# Tuning a helical minibinder against a phage-related protein

The starting design is a 67-residue minibinder that lays two helices against its target, a phage-related protein. All structures and effects on binding here are a prediction model's presumably sensible guesses, not measurements.

Target: MAQTRQILEANDNVTDTLREAMSHVPPHLAAGVAQKFTALFEMYEEGHDWKVPAQCNVEGDLEARRKFYALKVKQVRCYGWYYRGNFVISHYIYKKQQKLSKADTRAVQENYRAWLQTIGEENE

Starting binder: MSEREESAVSVRVWLSAFIILSELADALLERSGDGDDEDGRRRAQDRVFDLADGILSEFKDLRRRRR

The two are predicted to dock like this:
Amino acid sequence: MAQTRQILEANDNVTDTLREAMSHVPPHLAAGVAQKFTALFEMYEEGHDWKVPAQCNVEGDLEARRKFYALKVKQVRCYGWYYRGNFVISHYIYKKQQKLSKADTRAVQENYRAWLQTIGEENE
Amino acid sequence: MSEREESAVSVRVWLSAFIILSELADALLERSGDGDDEDGRRRAQDRVFDLADGILSEFKDLRRRRR
């Protein structure tokens, strides 16, 4: 019964991080980057998986049994995680270097923990 | 009750607005013949970001007014 796939936002600050990441994209490339993210969301919602590693890749751990992923367009990364068939956006970054820092990982983990609290915390 | 949007509607609206406004700004710069004016391109892009943010804000206001 995987009929609905949605793209969700973990918090109210996602668009601010998108804006910040996009501000680093050269102006002549920026519309194309935005178009590619839109296309990635549409294909997922239509039931198609993202190509690994070209479009999406596992980037680290949220906790012992749960991974987080990055959608990739040029140097812009959209971090997030899967939840019941949906993809939940944590935040965007612009990667000036190819290496994922420990601070980047902590930021995703913090957003994940805050998001868990917003969805009603069914951890009992 | 949370007032946050659970869907990626905010991201989707912002991206759509940004795409349209960016393409318009690029076309206007090309029409003016200022292809190597880096400061002009930066200023135009700054306006595009502000306008995309404004469109998102108006969309959120419209959604709040619906039943």
């Amino acid at each position: 019964m995987a009929q609905t796939r949605q793209i969700l936002e973990a918090n109210d600050n996602v668009t601010d991080t998108l804006r910040e990441a996009m501000s680093h994209v050269p102006p002549h490339l920026a519309a194309g980057v935005a178009q590619k993210f839109t296309a990635l969301f549409e294909m997922y919602e239509e039931g198609h998986d993202w190509k690994v590693p070209a479009q999406c890749n596992v980037e680290g751990d949220l906790e012992a049994r749960r991974k987080f992923y990055a959608l990739k367009v040029k140097q812009v990364r959209c971090y997030g995680w899967y939840y019941r068939g949906n993809f939940v956006i944590s935040h965007y970054i612009y990667k000036k270097q190819q290496k994922l820092s420990k601070a980047d990982t902590r930021a995703v983990q913090e957003n994940y923990r805050a998001w868990l609290q917003t969805i009603g915390e069914e951890n009992e | 009750m949370s007032e946050r949007e659970e869907s990626a509607v905010s991201v989707r609206v912002w991206l759509s607005a940004f795409i349209i406004l960016s393409e318009l700004a690029d076309a206007l710069l090309e029409r003016s013949g200022d292809g190597d004016d880096e400061d002009g391109r930066r200023r135009a892009q700054d306006r595009v970001f502000d306008l995309a943010d404004g469109i998102l804000s108006e969309f959120k206001d419209l959604r709040r007014r619906r039943r």

On helix 1, the binder's A8, S10 and V11 hydrogen-bond through their backbone to a target strand carrying I7 and E9. Its W14, L15, F18 and I19 cover a nonpolar patch around target L18, M22, A34 and F41, while its R12 pairs with target E45. Helix 2 runs past target P27, R19 and T15.

All mutations are in the binder. Each variant is built on and compared with the baseline, the best design so far.

## 1. What do A8L, R12V and L15V do?

Prediction: The variant ranks far lower, and the baseline stays.

No reliable pose emerges. Originally, A8 fits against the target strand, R12 forms a salt bridge with target E45, and L15 touches target L18, A34 and F41. Crowding, lost charge or poorer filling could each contribute.

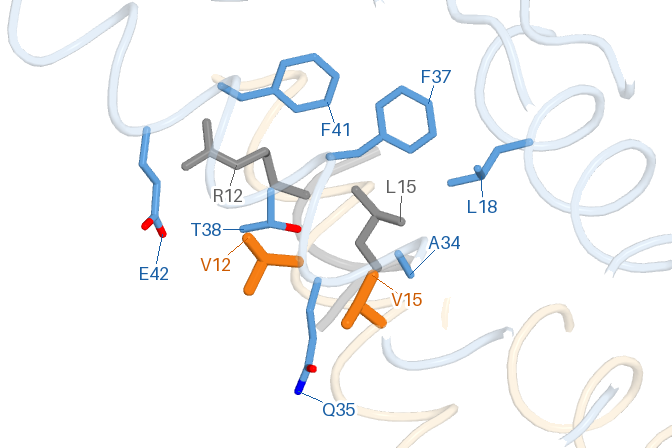
L15V and R12V near target L18, A34, F41 and E42, with old side chains gray, new ones orange and target residues blue. These views use one predicted model apiece and draw its polar contacts as dashes; the text follows the consensus of the predictions, so the two can differ.

## 2. How do R4L, V11P and Q45Y fare?

Prediction: The trio is far inferior by the score and is dropped.

P11 still touches target E9 and V14, but proline has no amide hydrogen, and the backbone bonds from binder positions 10 and 11 to E9 disappear. Binder L15 also leaves target F41. These losses may outweigh the gains, such as Y45 reaching target A30. Position 4 has no lasting contact either way.

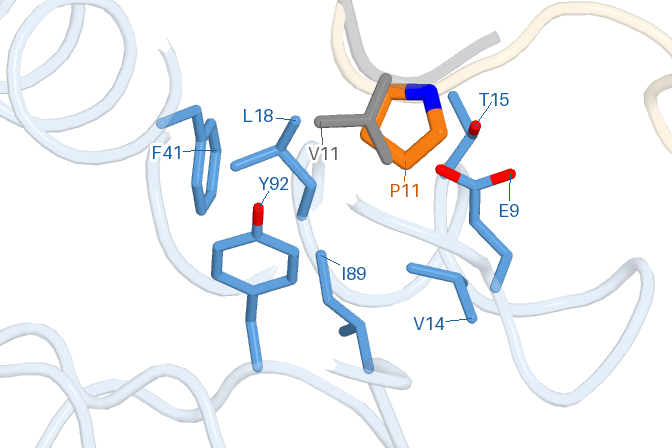
V11P among target E9, V14, F41 and I89.

## 3. What happens with S7R?

Prediction: It ranks about level, so serine stays.

Serine only grazes the target strand, whereas arginine lies along target E9, N11 and D12 and forms a salt bridge with D12. Binder R4 also pairs with target E122, but S10 loses its bond to the strand. Exposed charge pairs may gain little over contact with water.

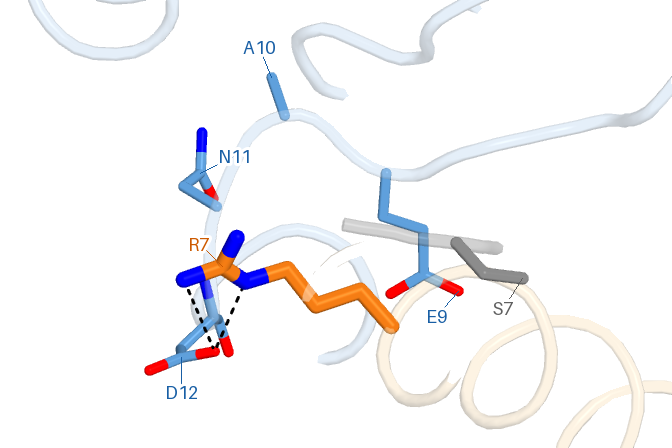
S7R by target E9, N11 and D12, with the old binder overlaid on the new pose.

## 4. What about R4L, E5D and D26R?

Prediction: The ranking hardly moves, and none is kept.

These helix 1 positions begin without stable target contacts. Afterward, L4 just brushes target L8 and R26 target A31, probably too lightly to matter.

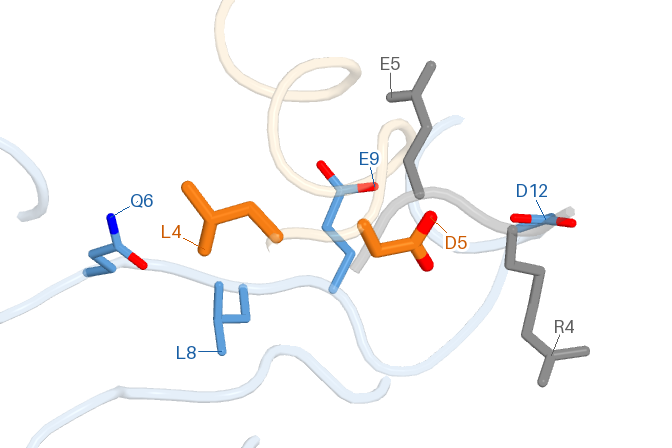
R4L and E5D near target Q6, L8 and E9, with the old binder overlaid on the new pose.

## 5. What do L15H, R41D and Q45N do?

Prediction: Together they rank far lower and are discarded.

The binder can no longer be placed with confidence. A polar histidine plausibly suits target L18, A34 and F41 less than leucine does, but both helix 2 mutations alter residues beside target P27 and may share the blame.

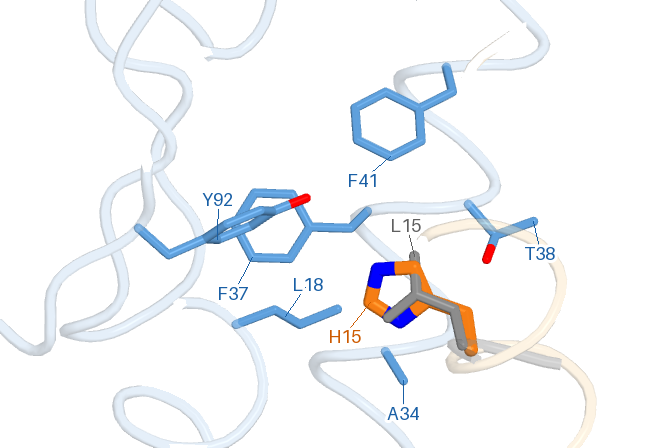
L15H amid target L18, A34, F37 and F41.

## 6. How does R42S fare?

Prediction: It roughly ties with the baseline, which stays.

Arginine on helix 2 rests against target P27, while the shorter serine holds no contact. That touch appears dispensable.

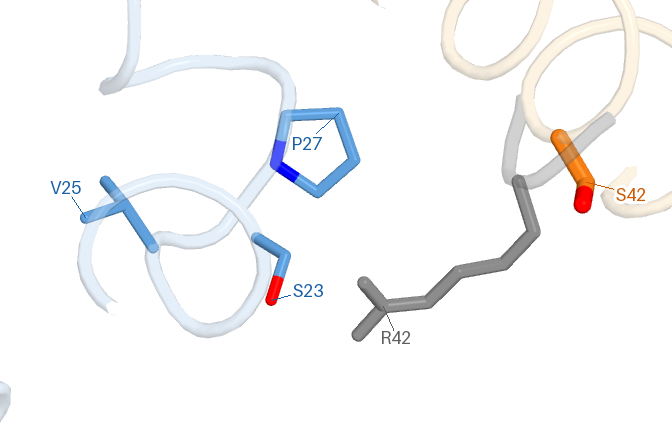
R42S beside target S23, V25 and P27.

## 7. What happens with Q45E?

Prediction: Glutamate is inferior by the score, so glutamine remains.

Both touch target P27, but the pose shifts. Binder V9 and V11 gain backbone bonds to target T15, while the bonds from S10 to target E9 and from E23 to target Q35 break. The side chains are similar in size, so the added charge or lost hydrogen-bond donor is the likely cause.

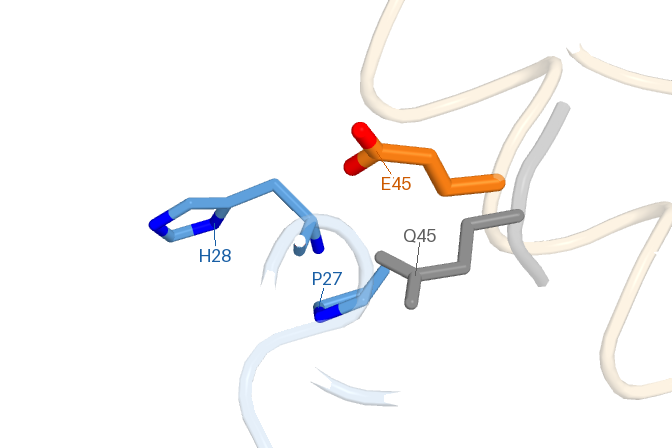
Q45E by target P27 and H28, with the old binder overlaid on the new pose.

## 8. What about W14I, S22L and L56T?

Prediction: This set ranks far lower and is left behind.

In the baseline, W14 spans target L18, R19 and M22, S22 skims target A31, and L56 meets target T15. The variant has no dependable pose. Losing the broad tryptophan ring is a plausible cause, though it is not isolated here.

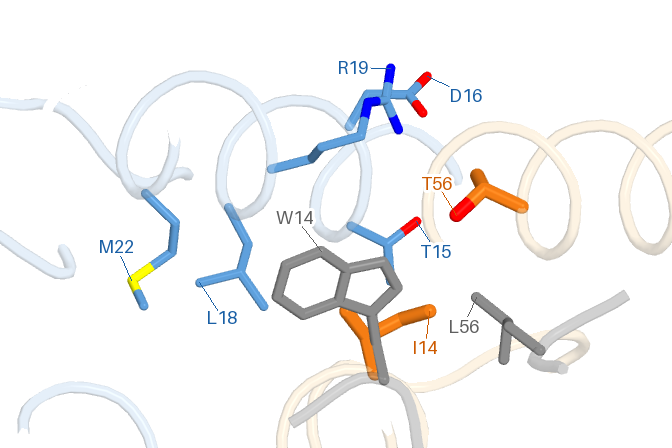
W14I and L56T near target T15, L18, R19 and M22.

## 9. What do R4V, S10D and K60R do?

Prediction: The variant ranks higher and becomes the baseline.

K60 on helix 2 has no regular partner, but R60 hydrogen-bonds to target T15 and the backbone of target D12. D10 keeps the backbone bond to target E9 despite their like charges, and V4 stays free. Binder R12 adds a salt bridge with target E42. Arginine's reach and multiple donors offer an appealing explanation, but the three mutations cannot be separated.

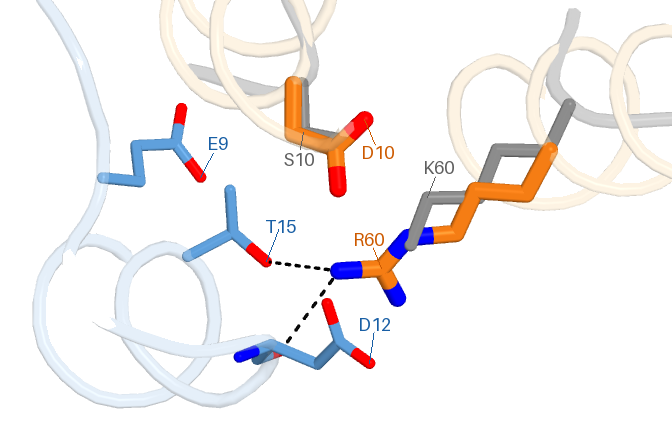
S10D and K60R with target E9, D12 and T15.

## 10. How does E23N fare?

Prediction: It is about equal by the score and is not adopted.

The shorter asparagine on helix 1 gives up a hydrogen bond to target Q35. Salt bridges from binder R12 to target E42 and from binder D50 to target R19 also vanish, suggesting that these polar links carry little weight.

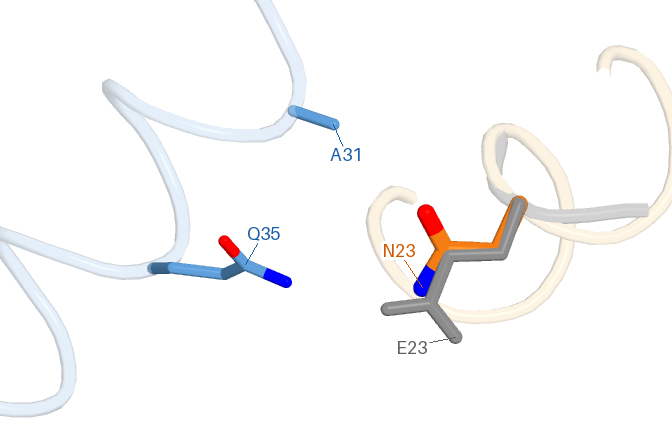
E23N next to target A31 and Q35.

## 11. What happens with F49L?

Prediction: Leucine is superior by the score and joins the baseline.

Phenylalanine on helix 2 touches target R19, M22 and S23, and leucine keeps R19 and S23. Binder Q45 now hydrogen-bonds to the backbone of target M22 and V25, and binder R41 settles against target P27, though D53 stops packing against target R19. The smaller side chain may let this stretch of helix sit closer.

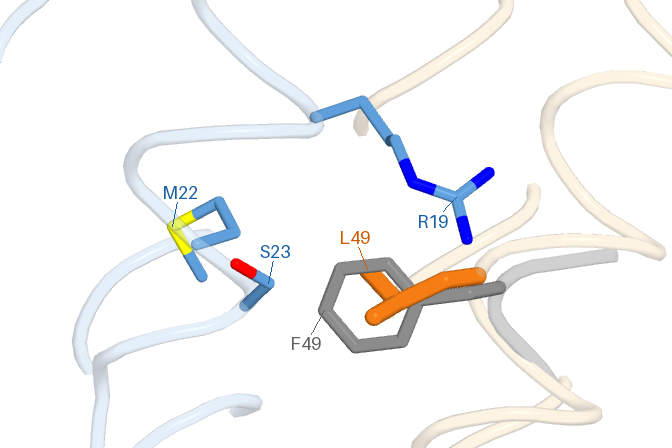
F49L against target R19, M22 and S23.

## 12. What about L15D, F18Y and R41Y?

Prediction: They rank far lower, leaving the baseline unchanged.

No trustworthy pose remains. L15D puts a charge where leucine meets target L18, A34 and F41, which is probably costly. F18Y also adds a hydroxyl near target M22, A30 and A34, and R41Y alters a contact with target P27, so the cause is uncertain.

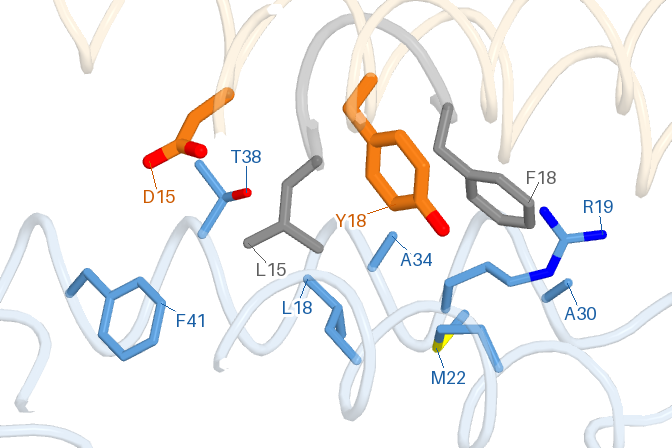
F18Y and L15D near target L18, M22, A34 and F41, with the variant overlaid on the earlier pose.

## 13. What does Q45W do?

Prediction: Tryptophan ranks lower and is not kept.

Its ring lies against target P27 and A30, but glutamine's bonds to the backbone of target M22 and V25 are gone. Extra nonpolar contact apparently cannot replace a well-placed amide.

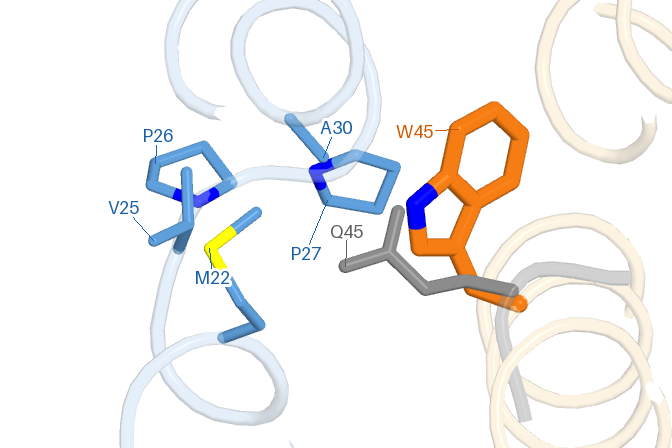
Q45W among target M22, V25, P27 and A30.

## 14. How does S7R fare on the current baseline?

Prediction: The ranking is essentially unchanged, and serine stays.

Arginine again turns a glancing touch on target E9 into packing and pairs with target D12. In both backgrounds, that salt bridge brings no clear predicted benefit.

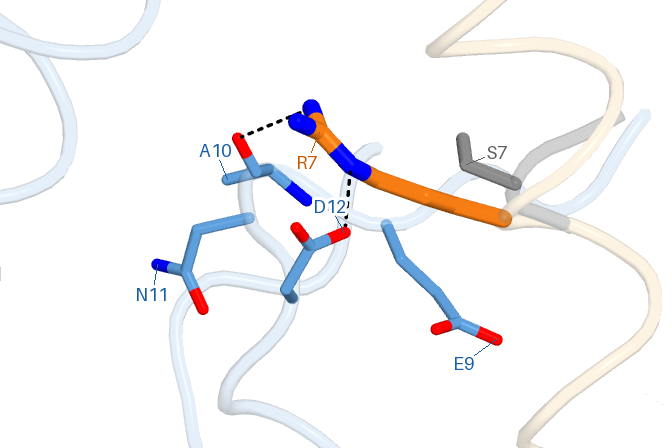
S7R alongside target E9 and D12.

## 15. What happens with W14V?

Prediction: By the score, valine is far inferior, so tryptophan stays.

Valine touches target T15 and L18 but no longer reaches R19 or M22. Despite some new contacts elsewhere, binder F18 leaves target A34 and Q45 loses its bond to target M22. This single mutation suggests that the large ring anchors the interface, consistent with the variant containing W14I.

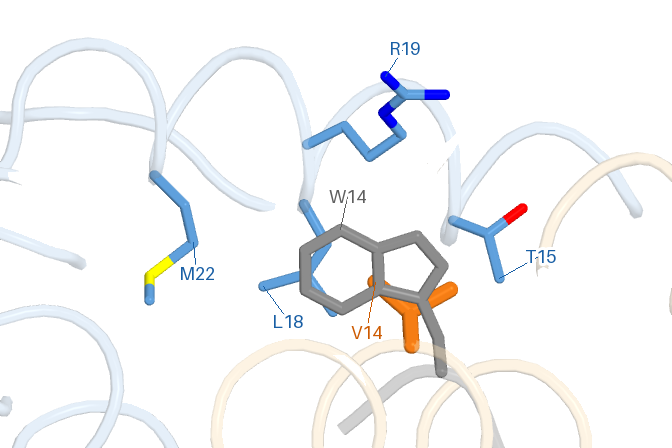
W14V facing target T15, L18, R19 and M22.

## 16. What about V4P?

Prediction: The two rank about the same, and valine is retained.

Valine only brushes target L8, and proline makes no persistent contact. So near the start of helix 1, proline probably disturbs little.

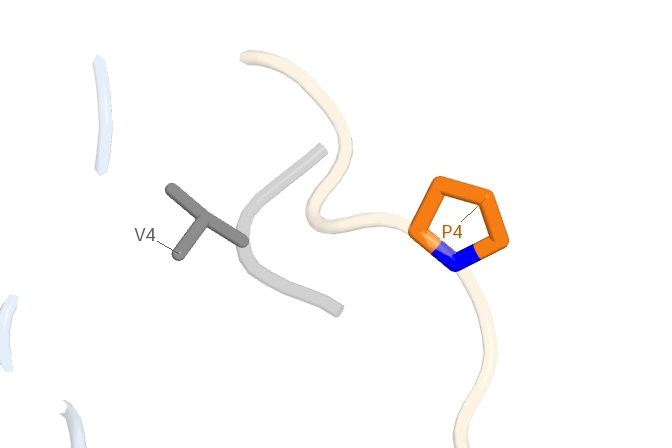
V4P, with the old binder overlaid on the new pose and no target residue near enough to draw.

## The resulting design

The best design is variant 11, which carries R4V, S10D, F49L and K60R. It ranks higher than the start and has a confidently predicted interface.

Final binder: MSEVEESAVDVRVWLSAFIILSELADALLERSGDGDDEDGRRRAQDRVLDLADGILSEFRDLRRRRR

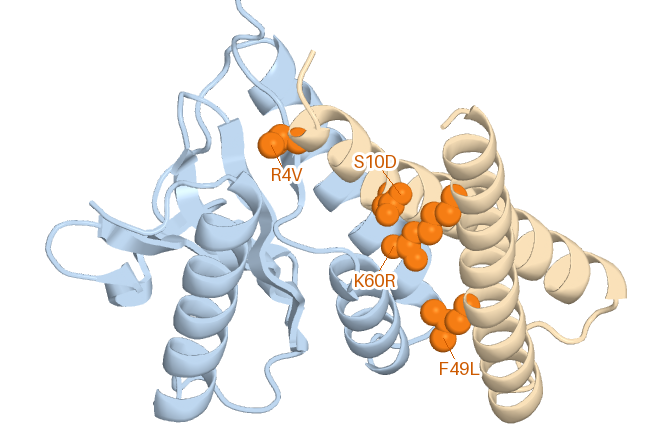
The final complex, with the target pale blue, the binder pale orange and side chains changed from the start as orange spheres.

## What this target wants

The predictions favor a nonpolar face on helix 1: a large aromatic at 14 across target L18, R19 and M22, supported by binder V11, L15, F18 and I19. Every variant replacing L15 ranks far lower, though always with other mutations present.

On helix 2, they favor leucine over phenylalanine at 49, and glutamine at 45 to hydrogen-bond with the target backbone. Arginine at 60 reaches target D12 and T15, but its support comes only alongside R4V and S10D. The changes tried at binder positions 7, 23 and 42, like V4P, make little difference.

For predicted binding, avoid shrinking W14 or putting glutamate or tryptophan at 45. With less certainty, also avoid polar or charged residues at 15 and proline at 11, where the binder's backbone bonds to the target strand.